Researcher: The target is transcription elongation factor SPT4, from Dikarya.

Target sequence: MSSRSERACMLCGIIQPMKSFIDYGCPNCESLLHYQYNDNKQVQDCTSPSFEGLVALGEDNKGSWVARWLRIDSFTAGLYAVKVNGKLPPSIIAELEEQNVIYRPRDGSAED

Starting binder: PSNIGTLIVVPGPSEKSRKEALRLLEKAEKMFKEAGVKELNVVVENSEELFRRAMEVHRRVLSR

Computed backbone of the complex, before any changes:
């Protein structure tokens, strides 16, 4: 599905309006992606208006098989996409790897 | 496949976290409705009681 007002973070999958990413950043990824202190380009590059499948994630979700499988079991309560169409830019991926964060894309290409 | 949406509800163990998940479900239902999705698969992890509550929200949002 494509949304006119909501975007999904390509790293953690959380769905927020673009204004929320700009004003408050990502509640899960802000220390890594720094949405709040960049212009709109960071949000445009690292979030997607195109995503499939929605997950309403409650707090204290560590006991959830679904949350673990989607790799969101450590994240804040919120609305998440099962699949986010798009990948982080290569320069951002390289920065994440320098911080020992291995980017596993949420676009369906991360197969094991 | 394109006309069917999937919505998964992952509640926490407390009533607070379950209420939050239901509020998020209502937001998701509205997003699906605005996107023109006509059929929605709703799955609630590990709670038949919460599934019934979720189906009430589903009816309210999609019956309009």
């Amino acid at each position: 599905m494509s949304s006119r007002s909501e975007r999904a973070c390509m790293l953690c999958g959380i769905i927020q309006p673009m204004k929320s990413f700009i004003d408050y950043g990502c509640p899960n990824c802000e220390s890594l992606l720094h949405y709040q202190y960049n212009d709109n380009k960071q949000v445009q590059d690292c979030t997607s208006p195109s995503f499939e499948g929605l997950v309403a994630l409650g707090e204290d979700n560590k006991g959830s098989w679904v949350a673990r499988w989607l790799r969101i079991d450590s994240f804040t309560a919120g609305l998440y996409a099962v699949k986010v169409n798009g990948k982080l830019p290569p320069s951002i991926i390289a920065e994440l790897e320098e911080q020992n964060v291995i980017y596993r894309p949420r676009d369906g290409s991360a197969e094991d | 496949p394109s006309n069917i949406g999937t919505l998964i509800v992952v509640p926490g163990p407390s009533e607070k976290s379950r209420k939050e998940a239901l509020r998020l479900l209502e937001k998701a239902e509205k997003m699906f409705k605005e996107a023109g999705v006509k059929e929605l698969n709703v799955v609630v992890e590990n709670s038949e009681e919460l599934f019934r509550r979720a189906m009430e929200v589903h009816r309210r949002v999609l019956s309009r």

Modeller: All structures and outcomes here come from comparing computed predictions, and none is measured.

Researcher: How would you rate V10F as a change to the binder?

Modeller: Harmful to predicted binding, most likely. The binder's Val10, in its first strand, makes backbone hydrogen bonds with the target's Ala56 and Gly58 and rests against Leu57 and Val66. Phenylalanine keeps all that and also reaches Val55, Ser64 and Ala67, but the binder's Leu7 and Ala28 lose the target's Leu54. The larger ring may disturb the fit further along.

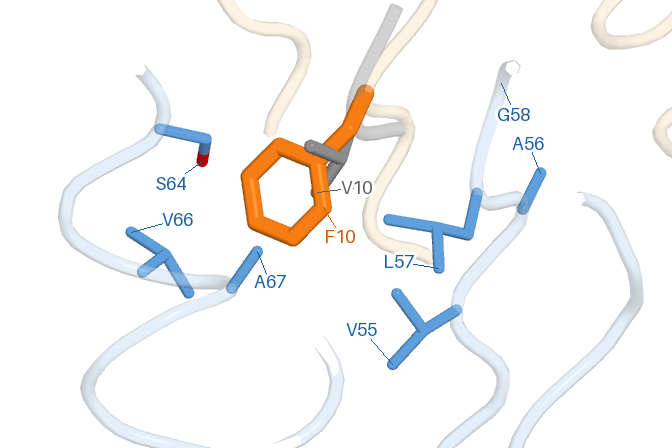
V10F, old side chain gray and new orange, with target residues in blue, including Val55, Leu57 and Val66. These views use one predicted model apiece and draw its polar contacts as dashes; the discussion ignores those that don't recur across predictions.

Researcher: What is your verdict on F32W: a help, a hindrance or neither?

Modeller: A predicted hindrance. Phe32, on the binder's first helix, lies against the target's Met1 and Leu54. Tryptophan keeps these and adds Gly53, while the binder's Ala28 again loses Leu54. The bulkier ring possibly keeps the helix from settling as closely.

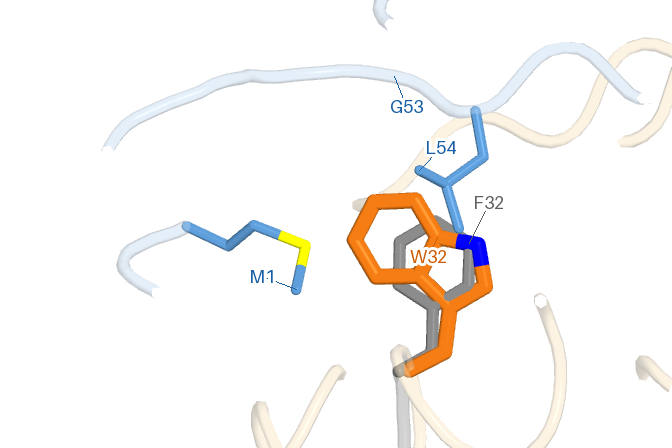
F32W beside the target's Met1, Gly53 and Leu54.

Researcher: Is L7D with K27R predicted to strengthen or weaken binding?

Modeller: Predicted to weaken it greatly. In the parent sequence, Leu7 touches the target's Leu54, while Lys27 forms a salt bridge with the target's Glu6 and leans on Leu79. The variant cannot be placed reliably. Aspartate is a poor strand former and brings charge to a hydrophobic spot, which makes it a suspect, though either change could contribute.

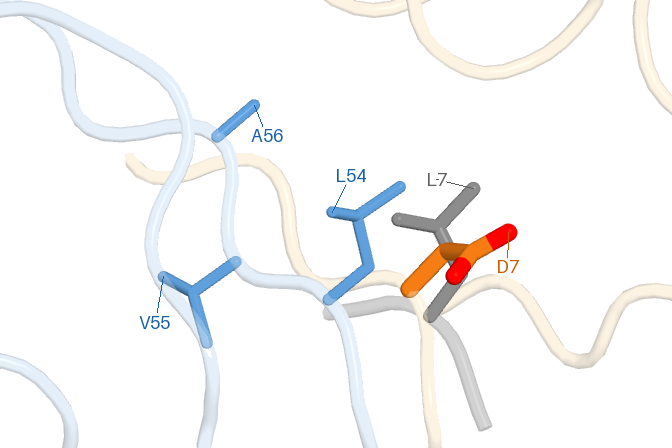
L7D near the target's Leu54, Val55 and Ala56.

Researcher: Is the L7P variant expected to bind more strongly than the parent sequence?

Modeller: No, it is predicted to be far weaker. The binder's Leu7 sits between residues that hydrogen-bond to the target's Leu54 and Ala56, and with proline no convincing complex emerges. Proline lacks an amide hydrogen and restricts the backbone, so it probably distorts the pairing strand.

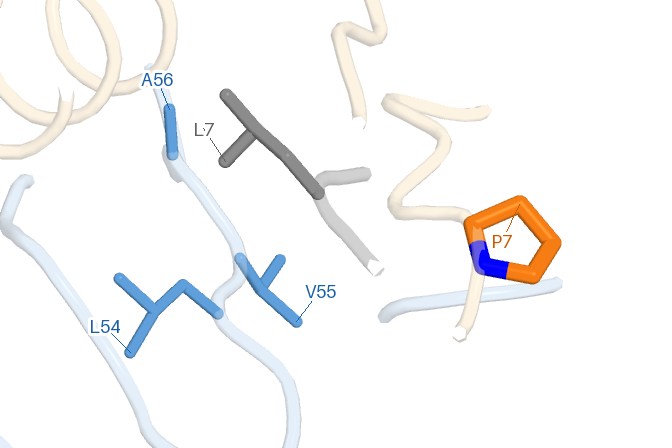
L7P laid onto the parent's pose, with the target's Leu54, Val55 and Ala56.

Researcher: Would E20L with E45L make the binder better?

Modeller: Probably not; it looks far worse. The binder's Glu20 sits near the target's like-charged Glu59, while the binder's loop residue Glu45 hydrogen-bonds to the target's Ser64 and the backbone of Trp65 and Val66. The variant's placement is uncertain. Leucine's side chain cannot make those bonds, which may outweigh any relief of repulsion, but the changes are not separated.

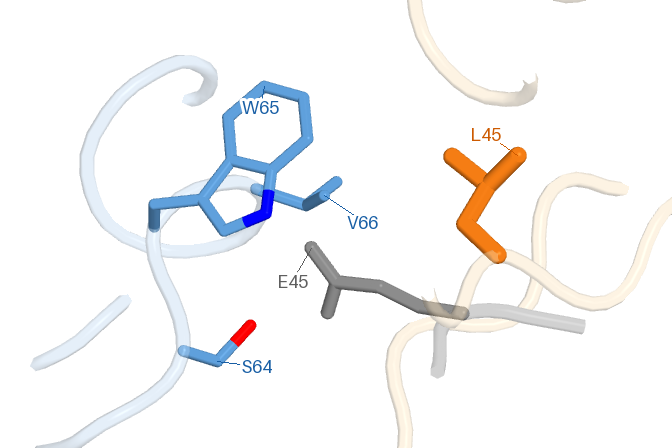
E45L with the target's Ser64, Trp65 and Val66.

Researcher: How do you rate K16R with K33E?

Modeller: Most likely beneficial to predicted binding, and both enter the parent sequence. On the binder's first helix, Lys16 only grazes the target's Glu59, and arginine brushes Asp60 as well. Position 33 has no lasting contact either way. Elsewhere, the binder's Met31 gains the target's Ile15. Arginine may suit the acidic loop, but neither change can take sole credit.

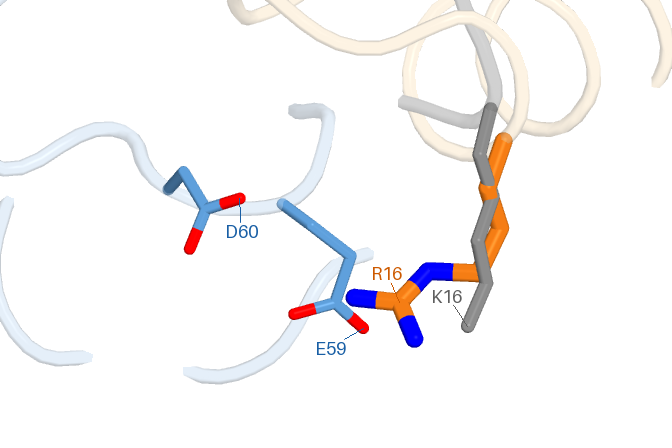
K16R with the target's Glu59 and Asp60.

Researcher: Is R16H with S17N a help, a hindrance or neither?

Modeller: A large hindrance, by prediction. The binder's Arg16 skims the target's acidic loop, and the binder's Ser17 nestles against the target's Glu59, hydrogen-bonding to its backbone. The variant has no dependable docking. Losing positive charge, crowding the serine's space, or both could be responsible.

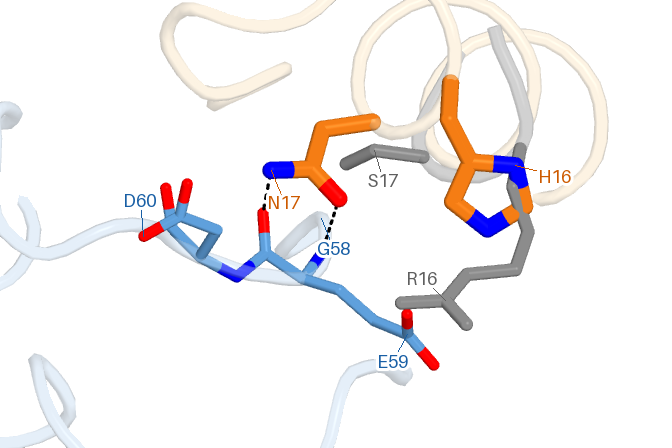
R16H and S17N with the target's Gly58, Glu59 and Asp60.

Researcher: Is S14F predicted to strengthen or weaken binding?

Modeller: Predicted to weaken it sharply. Ser14, in the loop before the binder's first helix, makes only glancing contact with the target's Asp60. With phenylalanine, the complex is too uncertain to interpret. A large hydrophobic ring plausibly fits badly beside this charged loop.

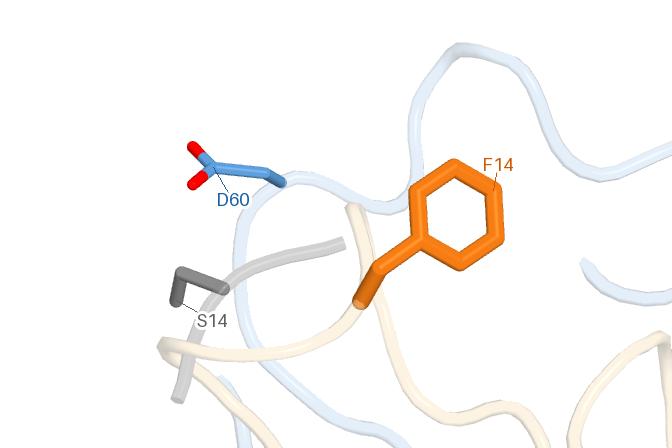
S14F laid onto the parent's pose, near the target's Asp60.

Researcher: Is the P13K variant a stronger binder than the parent sequence in the predictions?

Modeller: Yes, it is modelled as stronger and is carried forward. The binder's Pro13 simply rests against the target's Asp60, whereas Lys13 hydrogen-bonds to it through its own backbone. The binder's Ser17 also gains a bond to Asp60's backbone. Replacing proline frees an amide hydrogen, which may matter as much as the added positive charge.

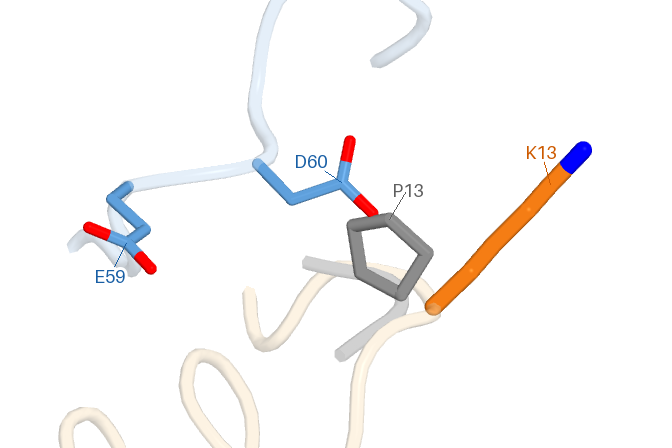
P13K with the target's Glu59 and Asp60.

Researcher: Would N3R make the binder better?

Modeller: Probably not; it looks unchanged, so the parent sequence stays. Neither asparagine nor arginine at this position near the binder's N-terminus holds a contact with the target. The binder's Glu20 loses the target's Ala77 at no apparent cost.

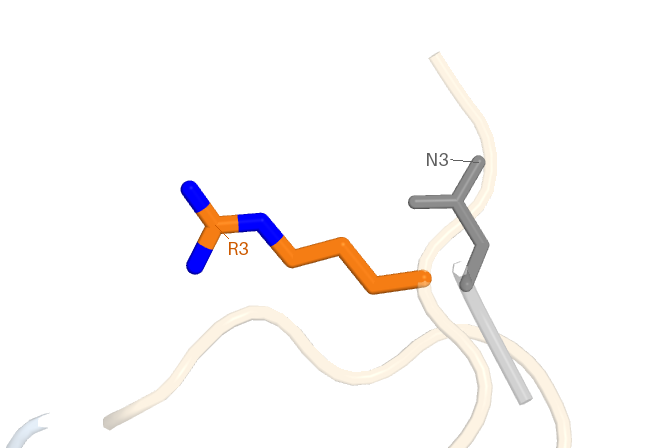
N3R, with no target residue near enough to draw.

Researcher: Rate A35I together with E45N.

Modeller: Very harmful to predicted binding, most likely. The binder's Ala35 touches the target's Met1, and the binder's Glu45 engages the target from Ser64 to Val66. No trustworthy arrangement remains. Asparagine is shorter and uncharged, so it may fail to hold the backbone at the start of that target helix, although isoleucine's bulk could also contribute.

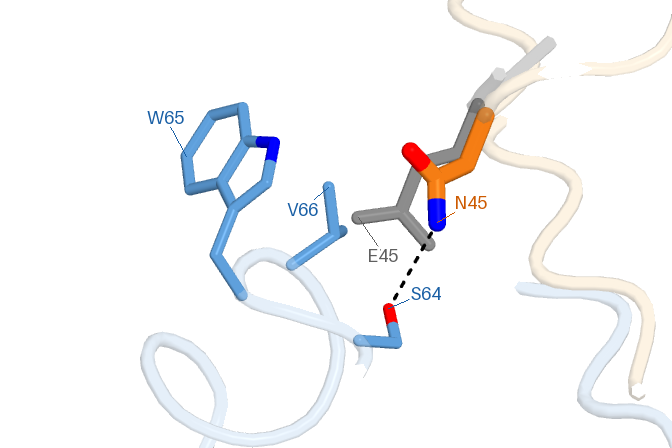
E45N with the target's Ser64, Trp65 and Val66.

Researcher: Could you give me your verdict on I8Q?

Modeller: A major predicted hindrance. The binder's Ile8 pairs its backbone with the target's Leu54 and Ala56 and presses against Val55 and Val66. Glutamine keeps the pairing and Val55 but loses Val66, and the binder's Lys13 and Ser17 lose their hydrogen bonds to the target's Asp60. Backbone pairing alone seems insufficient: this patch appears to need a hydrophobic side chain.

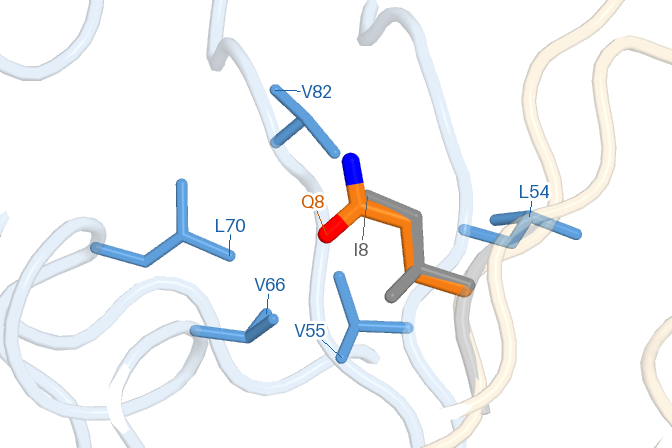
I8Q among the target's Leu54, Val55, Val66, Leu70 and Val82.

Researcher: Is T6L with S14H predicted to strengthen or weaken binding?

Modeller: Predicted to weaken it considerably. Binder position 6 keeps its backbone pairing with the target's Leu54. The binder's Ser14 by now bonds through its backbone to the target's Asp60; histidine also bonds to Asp60 and lies against it, while the binder's Ser17 loses its packing there. Histidine may crowd the loop, or leucine may support the strand less well than threonine.

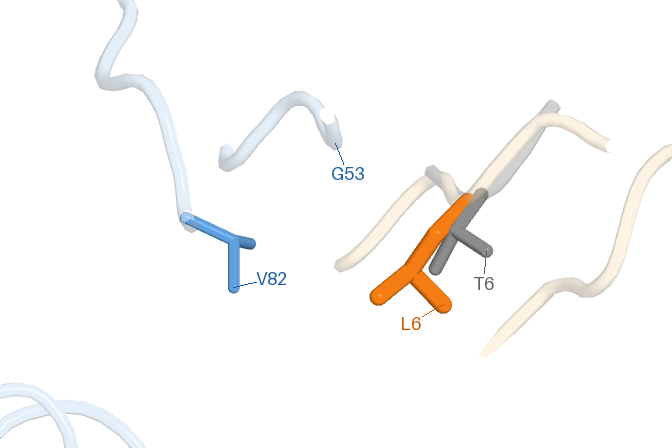
T6L with the target's Gly53 and Val82.

Researcher: Is the variant with S17R and F32V expected to bind more strongly than the parent sequence?

Modeller: No, predicted binding is much weaker. The binder's Ser17 bonds to the backbone of the target's Glu59 and Asp60, and the binder's Phe32 covers the target's Met1 and Leu54. The variant finds no clear position. Arginine may be too large for its site, or valine too small for the other.

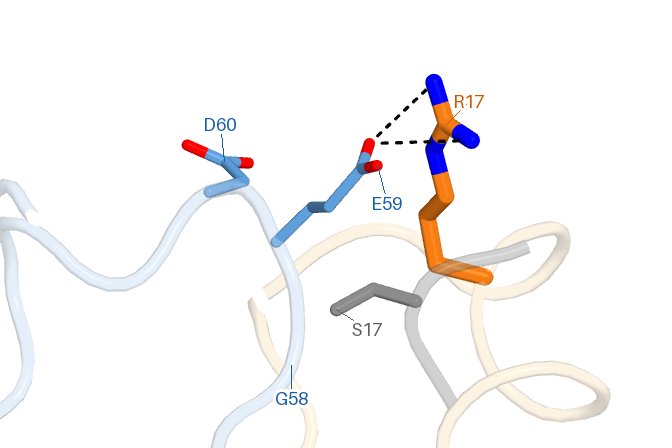
S17R with the target's Gly58, Glu59 and Asp60.

Researcher: Would S2P with S47D make the binder better?

Modeller: Probably, yes; it looks far better, and both join the parent sequence. These binder loop positions have no persistent target contact before or after. The binder's Lys27 regains a salt bridge to the target's Glu6, lost along the way, while its Leu7 and Ala28 lose the target's Leu54 and Leu79, respectively. The contacts do not explain so large a gain.

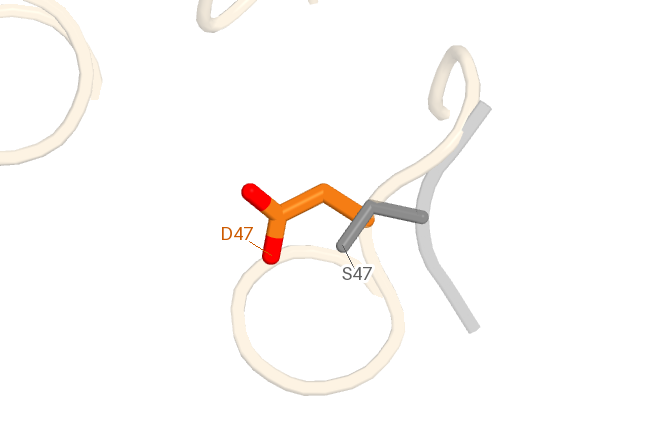
S47D, with no target residue within drawing range.

Researcher: How would you rate K19E?

Modeller: Harmful to computed binding, most likely. Position 19 on the binder's first helix stays clear of the target with either residue, and the binder's Lys13 even gains a backbone-to-backbone bond with the target's Asp60. The contacts offer no explanation, though longer-range repulsion from the acidic loop is possible.

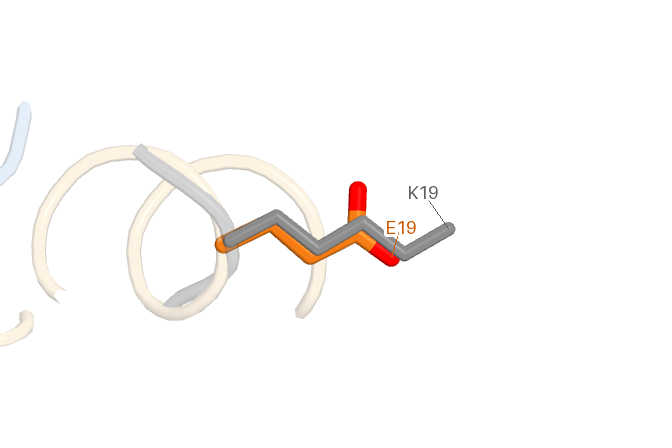
K19E, with no target residue close enough to show.

Researcher: Is T6Y with E20R a help, a hindrance or neither?

Modeller: A large predicted hindrance. The binder's Tyr6 keeps the backbone bond to the target's Leu54. Its Arg20 removes the like-charge pairing with the target's Glu59 and bonds to Ala77's backbone, and its Arg16 gains a salt bridge to Glu59. These attractive contacts do not account for the result. Both variants replacing the binder's Thr6 fare badly, hinting that its branched, strand-favoring side chain matters, but neither isolates it.

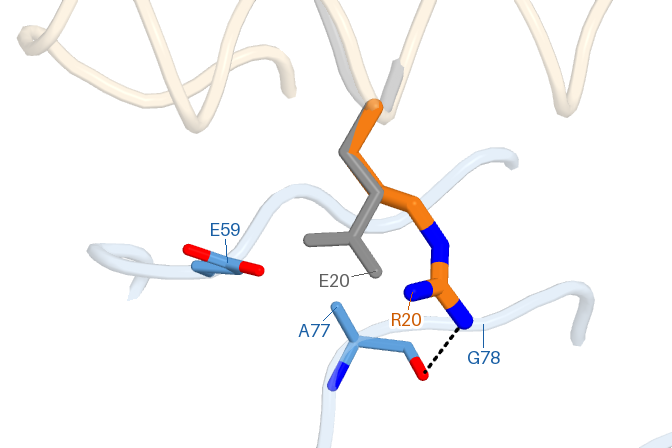
E20R with the target's Glu59, Ala77 and Gly78.

Researcher: Is A35V predicted to strengthen or weaken binding?

Modeller: Neither; predicted binding stays about the same, and the parent sequence keeps alanine. Both residues touch the target's Met1, and the binder's Ala28 regains the target's Leu54. Tolerance of valine points toward E45N as the trouble in the earlier pairing with A35I, though isoleucine is larger still.

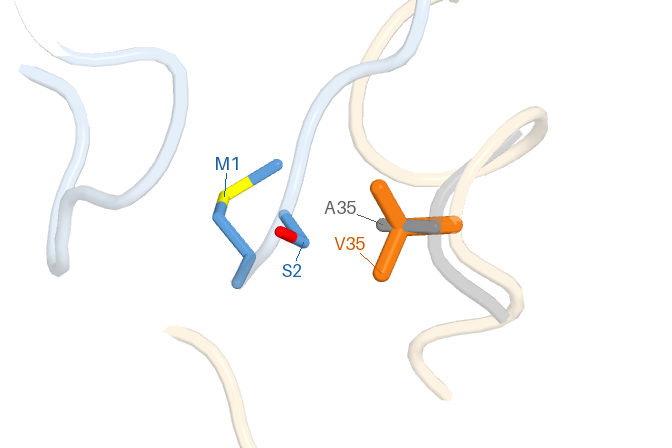
A35V with the target's Met1 and Ser2.

Researcher: Is the H58R variant modelled as a stronger binder than the parent sequence?

Modeller: Yes, it is predicted to be stronger, and the change is kept. Position 58, on the binder's second helix, has no sustained target contact with either residue, and the binder's Met31 loses the target's Ile15. The contacts leave the gain unexplained; arginine might favor the helix itself.

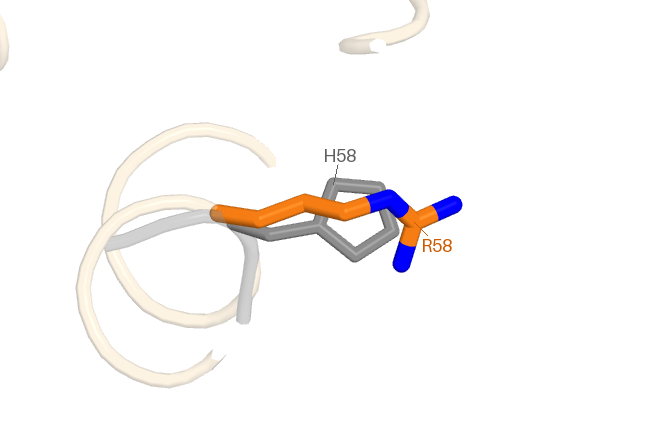
H58R, with no target residue near enough to appear.

Researcher: Which design comes out best overall?

Modeller: The one carrying S2P, P13K, K16R, K33E, S47D and H58R. It is predicted to bind far better than the start, with a confidently modelled interface.

Final binder: PPNIGTLIVVPGKSERSRKEALRLLEKAEKMFEEAGVKELNVVVENDEELFRRAMEVRRRVLSR

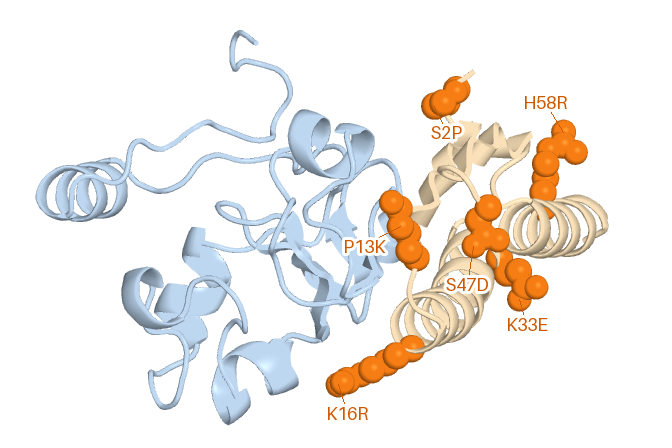
The final complex, target pale blue and binder pale orange, with side chains that differ from the start as orange spheres.

Researcher: What does this target want from a binder?

Modeller: The predictions favor a binder strand whose positions 6, 8 and 10 pair with the backbone of the target's Leu54, Ala56 and Gly58. Binder positions 8 and 10 suit branched hydrophobic residues, isoleucine and valine, against the target's Val55, Leu57 and Val66. Alongside, the binder's helix lays Leu24, Met31, Phe32 and a small residue at 35 over the target's Met1, Phe51, Leu54, Ala56 and Leu79, while its Lys27 pairs with the target's Glu6.

At the target's Glu59 and Asp60, they favor hydrogen bonding from the binder: a free backbone amide at 13 and small serines at 14 and 17. The binder's Glu45 appears worth keeping for the target's Ser64, Trp65 and Val66, though the evidence for 17 and 45 comes from paired changes.

They disfavor proline at binder position 7, a polar residue at 8, and extra aromatic bulk at 10, 14 or 32. Additional contacts do not reliably improve predicted binding, and positions away from the interface deserve attention too.